# Substitutions at the interface of an antibody Fv with ribosomal protein bL17

The surface covered by the binder was a stretch of β-strands with exposed hydrophobic side chains, bordered by helices and a glutamate-rich segment. It belonged to large ribosomal subunit protein bL17 of Pelobacter propionicus. All structures and binding effects described here were computed, and none was measured.

Target sequence: MRHLKSGRRLGRKTSHREAMFRNMVTSLFAHEKITTTDAKAKEIRSVAEKMITLGKRGDLHSTRIAAAFIREKSVVTKLFSTIAPRYKERAGGYTRIIKVGSRNGDAAPMSIIELVEEEFTPKASRA

Starting Fv: VH: QVQLVQSGAEVKKPGASVKVSCKASGYTFTDYAMNWVRQAPRQGLEWMGMIYPGSGYTRYAQKFKDRVTMTRDTSTSTVYMELSSLRSEDTAVYYCARDLFPDRGVLIFDYWGQGTLVTVSS VL: DIVMTQTPLSLSVTPGQPASISCRSSESLSTDGIVAELYWYLHKPGQPPQLLIYLVSYRASGVPDRFSGSGSGTDFTLKISRVEAEDVGVYYCMQSLKRTATFGGGTKVEIK

A model of the two together, with the target as the first chain:
């Protein structure tokens, strides 16, 4: 006799939270900057940097892994063709978190998480 | 204590260029992006672009990218905005505005210069 | 570019009465887990613009608590609970989602 044994129910909060994080990372790559709670920014930072590392590898396997997480195909294309090439010469630290404070009293701390901009050469370098 | 002091008013003819300066004091100049925002008579506010003085990195609004150049001189803590091929529509007050947080263009402007009137007339 | 549309274009208010200004974006500024990068500025005659509200609802330093901001997605509102004479000027919303800024067209507030 076959029994479906479930020691836990896939929690609605856990599923919803995972969907939220996927959407947040997708938005981070689409807009290159998002504003959220400090806790959420820290949670998505490692995922976002792993996705950039996949983009730097650029092979089919890496693309499939990134596409399984990122919600929009156009954003996967942007990650591999535009974002990741900026960091070709960089071994990590692709994101930055900026604390923007909390509102009156006990509100959760807010932060901006953004992609580090490394693709330009300053004019001052000729001097 | 943060101060942004801009150069004086200018009168230009169509087709000329103008270069407006913004001298910063009271903070570490190289740590904060500087933005340029203008307002034409009877018009709204319009963001033109930004420069990050630490590296010289710039980002321009699409409307201005072919005519605007932003530069800085770190030895004088001064940012410059040059607008070329002036038209009568470029008559406006031009403001420099510093980003609130140390970073490369968070785009929250809480410190503003006094404004520079540029008049373009035939 | 994201287009910001403000309504009304002007507002004439009896002192002590509330005022409400709407701002709509051409695309969503927020999703679940993300706070919209939406700001309000006041431009008084003869002065530079001043920041009133950042991140939809956070009052800038020194801004009275009669000013409040709200909204999400594409629709945002600035409210003044009791308009005072010093509140006269042009109010602008601004967004910065794509590392560039665009302002709304402005709402002129006058005392009746």
């Amino acid at each position: 006799m076959r029994h479906l044994k479930s020691g836990r129910r896939l929690g609605r909060k856990t599923s919803h939270r995972e969907a939220m994080f996927r959407n947040m990372v997708t938005s981070l790559f689409a807009h290159e900057k998002i504003t959220t709670t400090d806790a959420k920014a820290k949670e998505i930072r490692s995922v976002a940097e792993k996705m950039i590392t996949l983009g730097k590898r650029g092979d089919l396997h890496s693309t499939r892994i990134a596409a399984a997480f990122i919600r929009e195909k156009s954003v996967v294309t942007k990650l591999f063709s535009t974002i990741a090439p900026r960091y070709k010469e960089r071994a990590g630290g692709y994101t930055r978190i900026i604390k923007v404070g909390s509102r009156n009293g006990d509100a959760a701390p807010m932060s901006i998480i953004e992609l580090v901009e490394e693709e330009f050469t300053p004019k001052a370098s000729r001097a | 204590q943060v101060q942004l002091v801009q150069s004086g008013a200018e009168v230009k003819k169509p087709g000329a260029s103008v270069k407006v300066s913004c001298k910063a004091s009271g903070y570490t100049f190289t740590d904060y992006a500087m933005n340029w925002v203008r307002q034409a008579p009877r018009q709204g506010l319009e963001w033109m672009g930004m420069i990050y003085p630490g590296s010289g990195y710039t980002r321009y609004a699409q409307k201005f990218k072919d005519r605007v150049t932003m530069t800085r001189d770190t030895s004088t803590s001064t940012v410059y905005m040059e607008l070329s091929s002036l038209r009568s529509e470029d008559t406006a007050v031009y403001y420099c505005a510093r980003d609130l947080f140390p970073d490369r263009g968070v785009l929250i402007f809480d410190y503003w210069g006094q404004g520079t009137l540029v008049t373009v007339s035939s | 570019d994201i287009v910001m549309t403000q309504t009304p274009l002007s507002l004439s208010v009896t002192p002590g009465q509330p005022a409400s200004i709407s701002c709509r974006s051409s695309e969503s500024l927020s999703t679940d887990g993300i706070v919209a990068e939406l700001y309000w500025y006041l431009h008084k005659p003869g002065q530079p613009p001043q920041l009133l509200i950042y991140l939809v609802s956070y009052r800038a330093s020194g801004v009275p608590d009669r000013f409040s901001g709200s909204g999400s997605g594409t629709d945002f509102t600035l409210k003044i609970s009791r308009v005072e004479a010093e509140d006269v000027g042009v109010y602008y919303c601004m967004q910065s989602l794509k590392r560039t800024a665009t302002f709304g067209g402005g709402t002129k507030v006058e005392i009746k």

Numbering is sequential along each chain and follows no antibody scheme. Binder residues are labelled VH or VL, and unlabelled residues belong to the target. Each mutant was made from, and compared with, the best design so far, called the incumbent.

## The VL loops and VH CDR3

Mutant 1 combined VH G105Y with VL V35L and E37D. VH Gly105 had grazed Lys33, VL Val35 had lain against Thr35 and Met110, and VL Glu37 had bonded to Lys33 and Thr35. Relative to the starting design, these substitutions did not alter the predicted association and were dropped. Both conservative VL replacements preserved their contacts. VH Tyr105 reached Glu117 and Phe120, a gain perhaps offset by losses elsewhere.

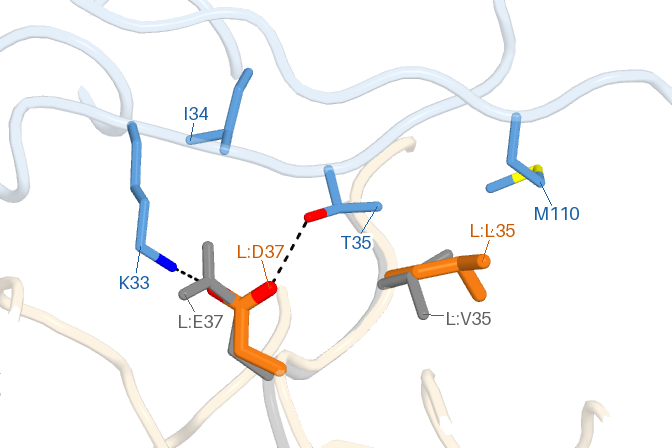
VL V35L and E37D near Lys33, Thr35 and Met110, with old side chains gray, new ones orange and target residues blue. These views use one predicted model apiece and draw its polar contacts as dashes; a bond that most other predictions lack is treated as absent in the text.

Mutant 2 carried VH D103N, removing a salt bridge to Arg96, and VL D32F and L97Q, at positions touching Met20 and His31. In predicted binding it was unchanged, and the incumbent stayed. VL Phe32 spread across His16, Ala19 and Met20, VL Gln97 still met His31, and VH Asn103 made a backbone hydrogen bond with Arg96. Covering more of the helix brought no net benefit in this combination.

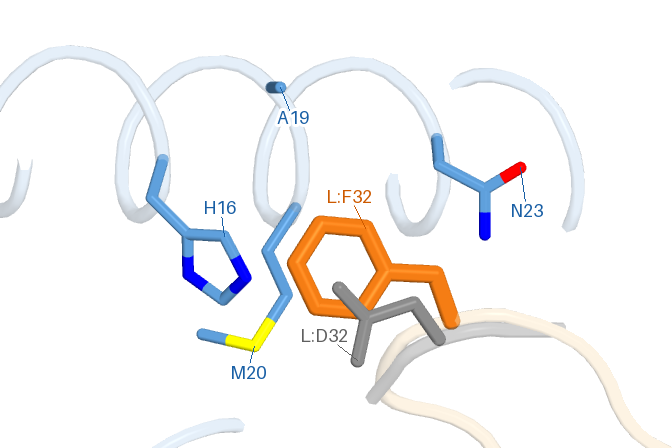
VL D32F beside His16, Ala19, Met20 and Asn23.

In mutant 3, VL G33V replaced a glycine with a backbone hydrogen bond to Thr36, and VL S96Q a serine just within reach of Lys33. The pair was expected to weaken binding and was discarded. VL Val33 added contacts with Met20, Met24 and Lys40, and VL Gln96 bonded to Lys33. VH Asp103 lost its salt bridge, but that had been tolerated in mutant 1, so the contacts left the decline unexplained.

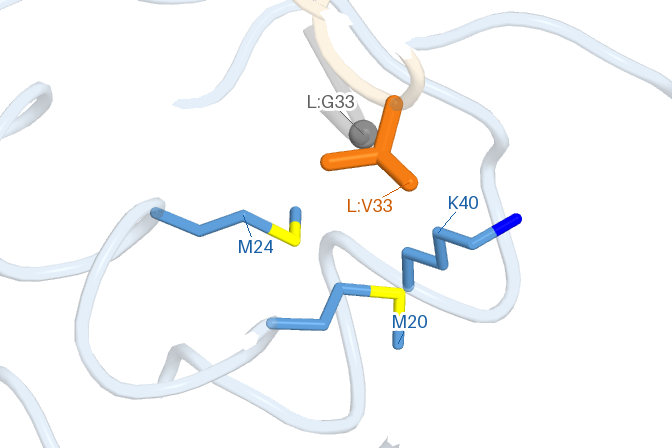
VL G33V beside Met20, Met24 and Lys40.

Mutant 4 introduced VH D103G and R104S. VH Asp103 had paired with Arg96 while lying near Glu114, and VH Arg104 had paired with Glu118 while lying near Arg96. Predicted affinity increased, and this mutant became the incumbent. VH Gly103 made a backbone hydrogen bond with Arg96, while VH Ser104 bonded to Glu114 and rested on Ile98. Relief of like-charge repulsion probably outweighed the lost salt bridges.

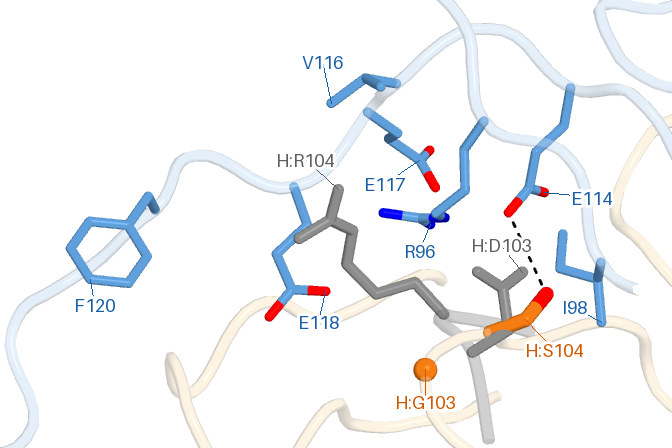
VH D103G and R104S near Arg96, Ile98, Glu114 and Glu118.

## The acidic segment and neighbouring strands

Mutant 5 paired VH T30W, at a position without steady contact, with VH Y52R, where tyrosine had rested on Glu118. There was reason to expect neither stronger nor weaker binding, and neither substitution was kept. VH Trp30 reached Arg126. VH Arg52 formed salt bridges with Glu114 and Glu118, but its proximity to Arg96 may have cancelled the benefit.

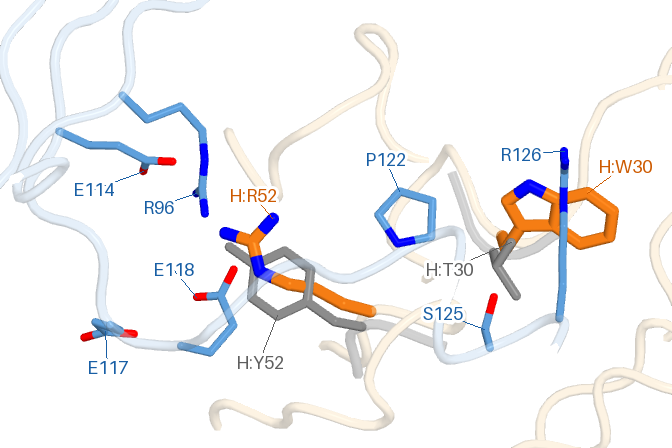
VH Y52R and T30W near Arg96, Glu114, Glu118 and Arg126.

Mutant 6 combined VH F101W with VL D32M, Y58T and R99D. VH Phe101 had covered Ile98 and Val100, VL Asp32 had touched Met20, and VL Tyr58 had lain along Ser102 and Arg103. VL Arg99 had paired with Glu32, Glu114 and Glu117. Relative to the incumbent, the set greatly weakened the predicted association and was rejected. The Fv could not be placed reliably on the target. An aspartate facing several glutamates was a plausible cause, although it was not tested alone.

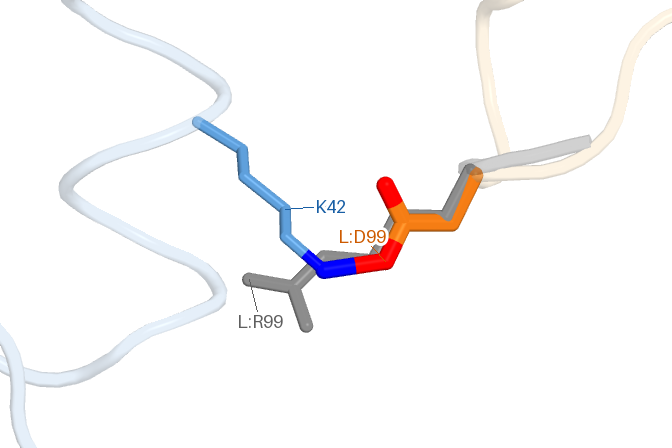
VL R99D and target Lys42, with the incumbent superposed on the mutant's pose.

Mutant 7 carried VL I34L, where isoleucine had contacted Met24 and target Ile34, and VL R59Y, at the fringe near Asn104. Its modelled binding was unchanged, so it was set aside. Both replacements kept the same partners, suggesting that either aliphatic isomer suited VL position 34.

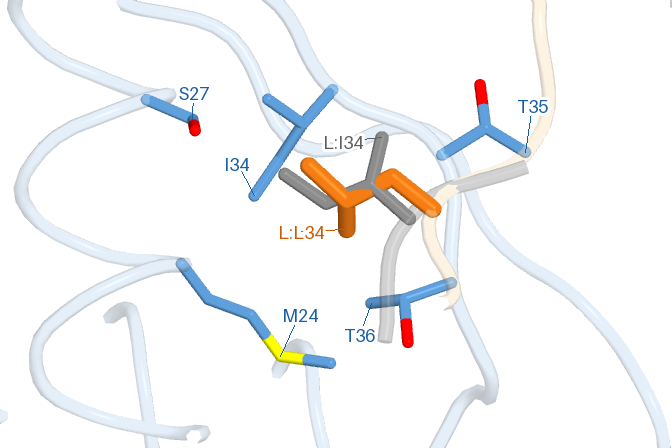
VL I34L among target Met24, Ser27, Ile34 and Thr36.

Mutant 8 joined VL V35L to VL L55N. Both original residues had touched Thr35, with VL Val35 also meeting Met110 and VL Leu55 meeting Val100. The pair was expected to leave binding as it was and was not retained. VL Leu35 reproduced the valine's contacts, while VL Asn55 kept only Thr35, so its contact with Val100 appeared dispensable here.

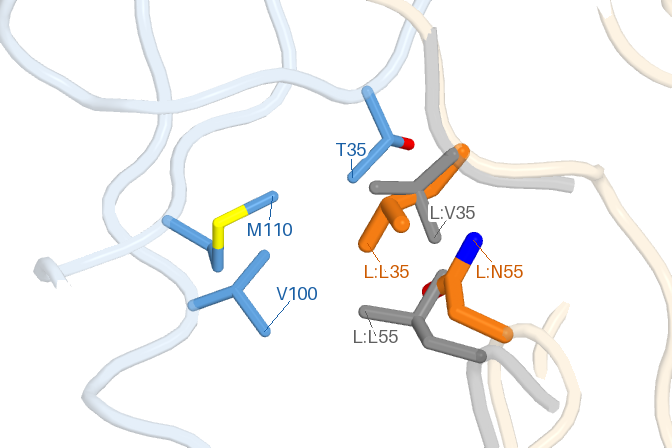
VL V35L and L55N near Thr35, Val100 and Met110.

Mutant 9 comprised VL D32L, E37W, L97Q and K98N. VL Asp32 had touched Met20, VL Glu37 had bonded to Lys33 and Thr35, and the other two had leaned on His31. Computed affinity decreased sharply, and the incumbent stood. No dependable binding geometry emerged. Tryptophan may have been too bulky for the site beside Lys33, but the other substitutions could have contributed.

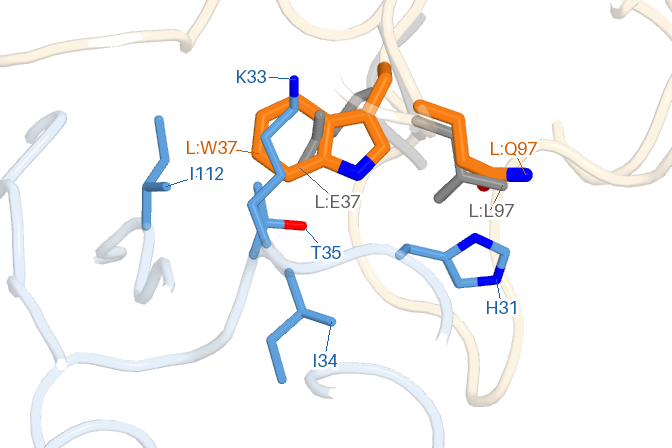
VL E37W and L97Q near His31, Lys33, Thr35 and Ile112.

Mutant 10 combined VH Y52R, beside Glu118, with VL R99K, where arginine had engaged Glu32, Glu114 and Glu117. Binding was expected to be neither stronger nor weaker, and the pair was dropped. VH Arg52 again met both Glu118 and the like-charged Arg96. VL Lys99 preserved the salt bridges to Glu114 and Glu117, suggesting that positive charge mattered more there than arginine's shape.

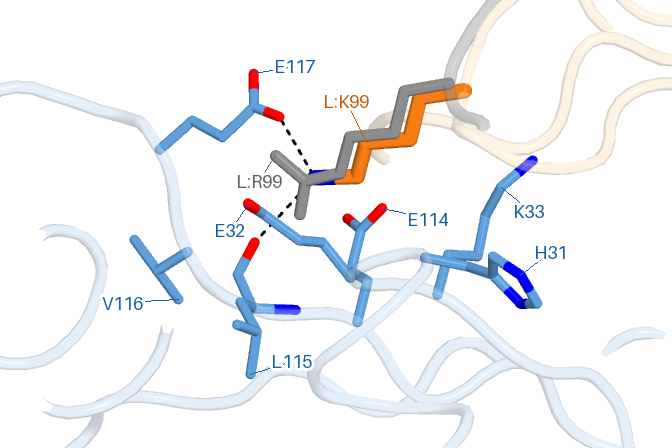
VL R99K among Glu32, Lys33, Glu114 and Glu117.

## The strand face and adjoining helices

Mutant 11 carried VH Y52R, R59A and F101Y with VL Y58E. In that order, the old residues had contacted Glu118, Glu117, the Ile98 and Val100 patch, and Ser102 with Arg103. Relative to the incumbent, the set did not alter the modelled association and was not adopted. VH Arg52 gained salt bridges as VH Ala59 lost one. VH Tyr101 bonded to the Val100 backbone, and VL Glu58 to that of Asn104. Gains and losses may have balanced.

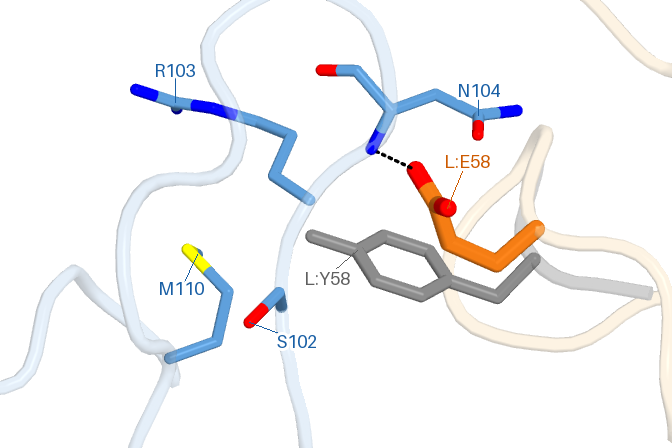
VL Y58E near Ser102, Arg103, Asn104 and Met110.

Mutant 12 introduced VL D32M, G33F, L55H and L97S, at positions that had contacted Met20, Thr36, Thr35 with Val100, and His31, respectively. Predicted binding was unchanged, and the incumbent remained. VL Phe33 covered Met20, Asn23 and Met24, and VL His55 added Ile112 and a hydrogen bond to Thr35. VL Met32 and Ser97 largely withdrew from the target, possibly offsetting those additions.

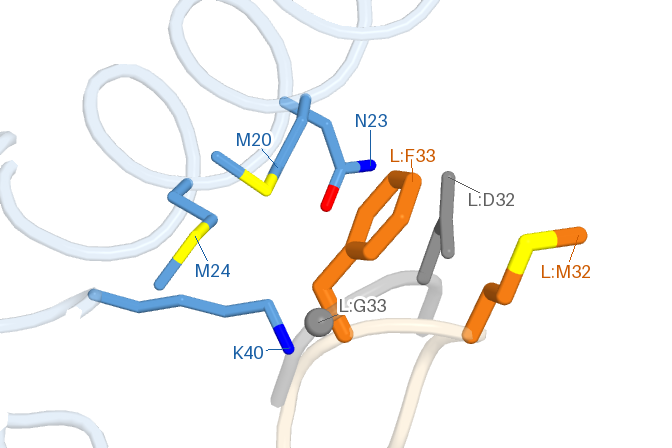
VL G33F and D32M near Met20, Asn23, Met24 and Lys40.

Mutant 13 exchanged aromatic residues through VH F101Y, over Ile98 and Val100, and VL Y58F, along Ser102 and Arg103. The exchange was expected to improve binding and was carried forward. VH Tyr101 lay on Ile98 and Ile112. VL Phe58 gave up a hydrogen bond to the Arg103 backbone but covered Val100 through Arg103 as well as Met110. Broader nonpolar packing was a likely reason, although neither substitution was isolated.

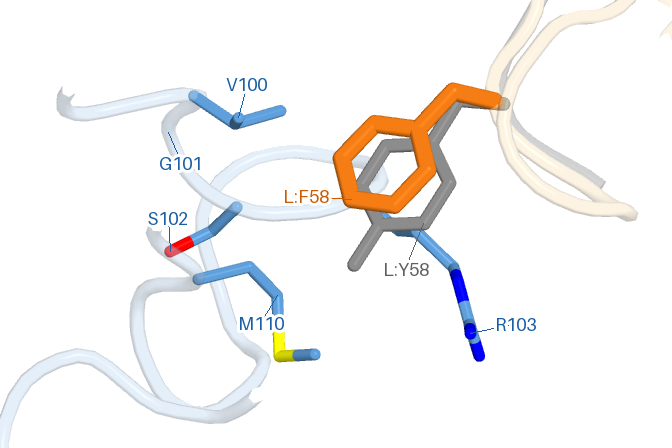
VL Y58F against Val100, Gly101, Ser102, Arg103 and Met110.

Mutant 14 carried VL K98R, where lysine had rested on His31, and VL T100P, at a position without lasting contact. Predicted affinity decreased, and both were discarded. VL Arg98 still met His31 and VL Pro100 remained off the target, but the intervening VL Arg99 lost its packing against Glu32. Either substitution might have disturbed the loop.

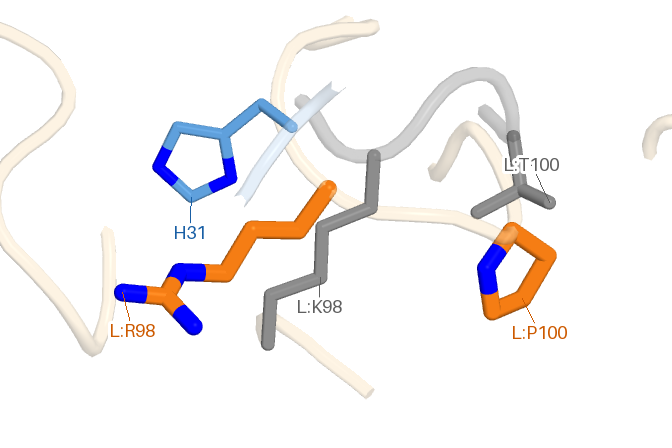
VL K98R and T100P near His31.

## VL CDR1 and the VH rim

Mutant 15 combined VH Y57G with VL G33D and V35T. VH Tyr57 had touched Glu117 and Phe120, VL Gly33 had bonded to Thr36, and VL Val35 had met Thr35 and Met110. There was reason to expect stronger binding, and this mutant became the incumbent. VL Asp33 kept the backbone bond, contacted Met20 and Met24, and formed a salt bridge with Lys40. VL Thr35 retained its backbone pairing, while VH Gly57 left the interface. The salt bridge, unavailable to the earlier valine and phenylalanine, plausibly contributed.

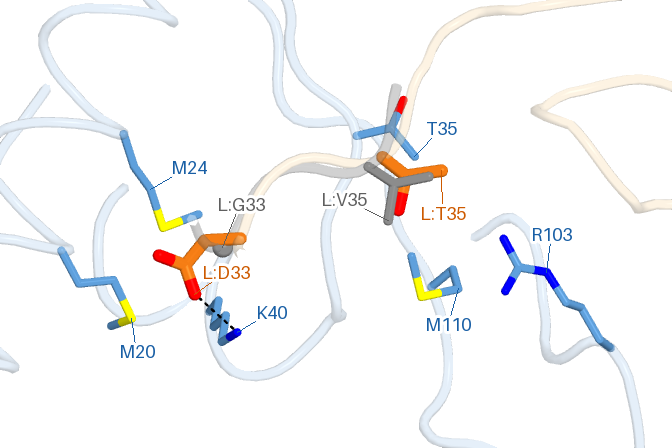
VL G33D and V35T near target Met20, Met24, Thr35 and Lys40.

Mutant 16 comprised VH Y52R, Y101V and V106I with VL D33G. VH Tyr52 had contacted Glu117 and Glu118, VH Tyr101 and Val106 had shared Ile112, and VL Asp33 had paired with Lys40. Modelled binding was severely impaired, and the mutant was rejected. The Fv shifted, with VH Arg52 pairing with Glu117 and VH Ile106 still on Lys33 and Ile112. VH Val101 kept only Ile98, and VL Gly33 lost steady contact. Those losses seemed likelier causes than VH Y52R, which had been tolerated before.

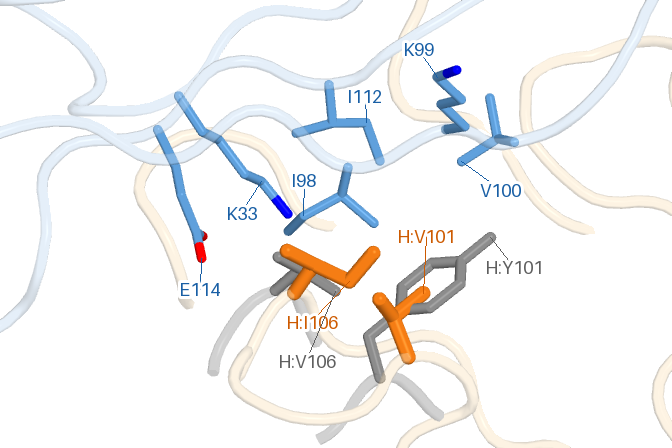
VH V106I and Y101V near Lys33, Ile98, Val100 and Ile112.

Mutant 17 paired VL E37H, replacing the glutamate bonded to Lys33 and Thr35, with VL K98R beside His31. The pair was expected to weaken binding greatly and was not kept. VL His37 touched Lys33 and target Ile34 without either polar bond, while VL Arg98 stayed on His31. The lost bonds may have mattered in this setting, but VL K98R had also been present in the decline of mutant 14.

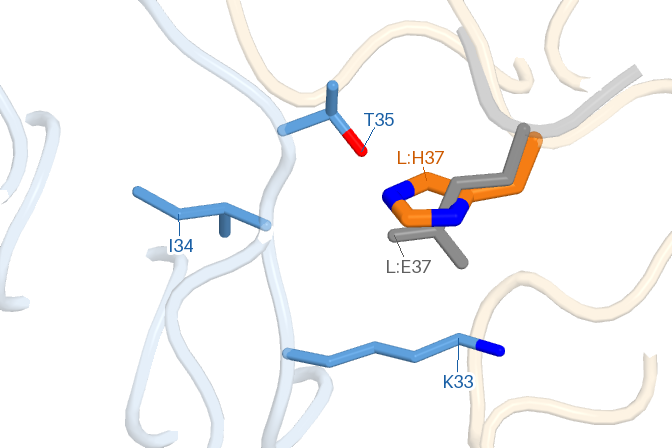
VL E37H beside target Lys33, Ile34 and Thr35.

Mutant 18 replaced the same glutamate through VL E37H, together with VH Y32H, VH D99N and VL S30G at positions lacking steady contact. Predicted affinity increased slightly, and all four were adopted. VL His37 now hydrogen-bonded to Thr35 and rested on Lys33, so the salt bridge appeared not to be essential. The other three residues stayed off the target, and any effect of theirs was presumably indirect.

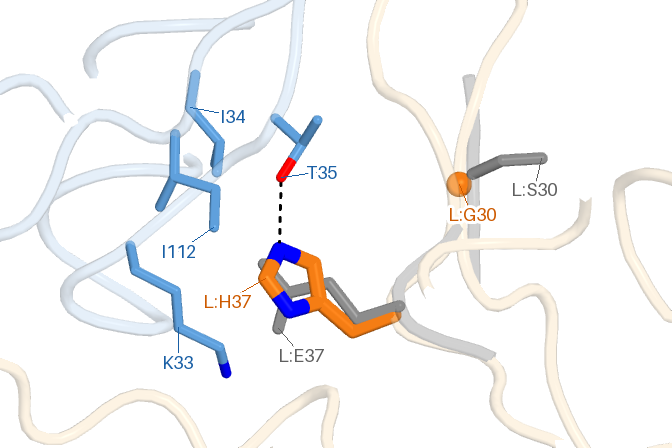
VL E37H and S30G with target Lys33, Ile34, Thr35 and Ile112.

Mutant 19 carried VH A33V, at a position away from the target, and VL T35V, reverting the residue paired with target Thr35. There was no reason to expect stronger or weaker binding, and the incumbent was retained. VH Val33 reached Phe120, and VL Val35 kept the backbone pairing, which probably mattered more than the choice of side chain.

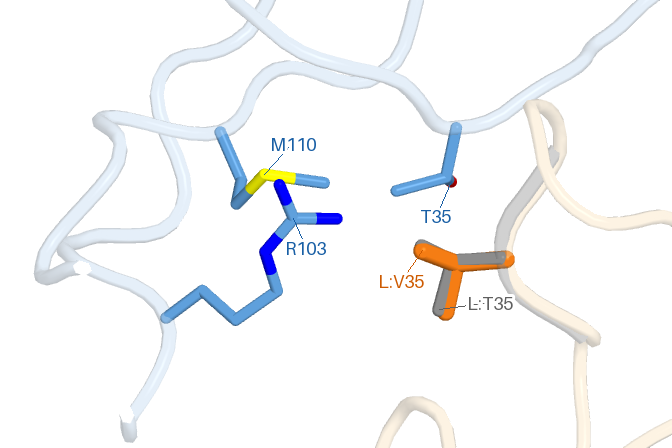
VL T35V near target Thr35, Arg103 and Met110.

## The interface as a whole

Mutant 18 was the best design overall, with predicted binding far better than that of the start and a confidently modelled interface. It carried VH Y32H, Y57G, D99N, F101Y, D103G and R104S, and VL S30G, G33D, V35T, E37H and Y58F.

Final Fv: VH: QVQLVQSGAEVKKPGASVKVSCKASGYTFTDHAMNWVRQAPRQGLEWMGMIYPGSGGTRYAQKFKDRVTMTRDTSTSTVYMELSSLRSEDTAVYYCARNLYPGSGVLIFDYWGQGTLVTVSS VL: DIVMTQTPLSLSVTPGQPASISCRSSESLGTDDITAHLYWYLHKPGQPPQLLIYLVSFRASGVPDRFSGSGSGTDFTLKISRVEAEDVGVYYCMQSLKRTATFGGGTKVEIK

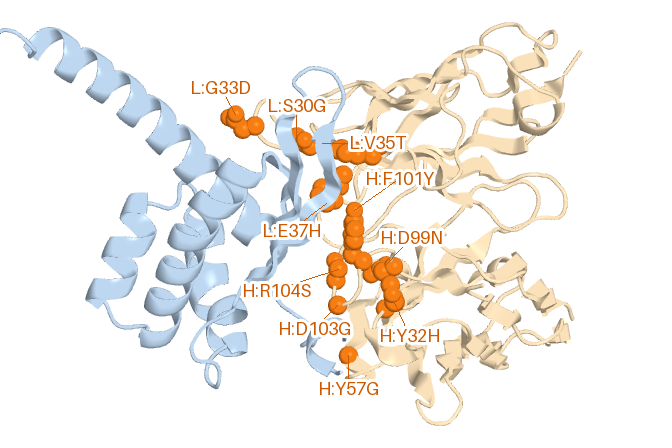
The final complex, with the target pale blue, the binder pale orange and side chains that differ from the start shown as orange spheres.

Because substitutions came in groups, preferences at single positions remained inferences. On the strands, the predictions favored aromatic rings, with tyrosine at VH 101 over Ile98 and Ile112 and phenylalanine at VL 58 over Val100 and Met110. Aliphatic residues at VH 106 and VL 34 and backbone pairing at VL 35 supported this core. Small neutral residues were favored at VH 103 and 104, where Arg96 and Glu114 placed opposite charges close together. Charge was favored where its partner was unambiguous, with aspartate at VL 33 facing Lys40 and arginine or lysine at VL 99 facing the glutamates.

The predictions disfavored combinations that put an acid at VL 99, put tryptophan at VL 37, replaced VL Lys98, or removed both the VH 101 ring and the VL 33 carboxylate. VL 37 fared best with a polar side chain that kept its hydrogen bond to Thr35. Extra hydrophobic bulk against the Met20 helix and arginine at VH 52 brought no predicted gain in any combination tried.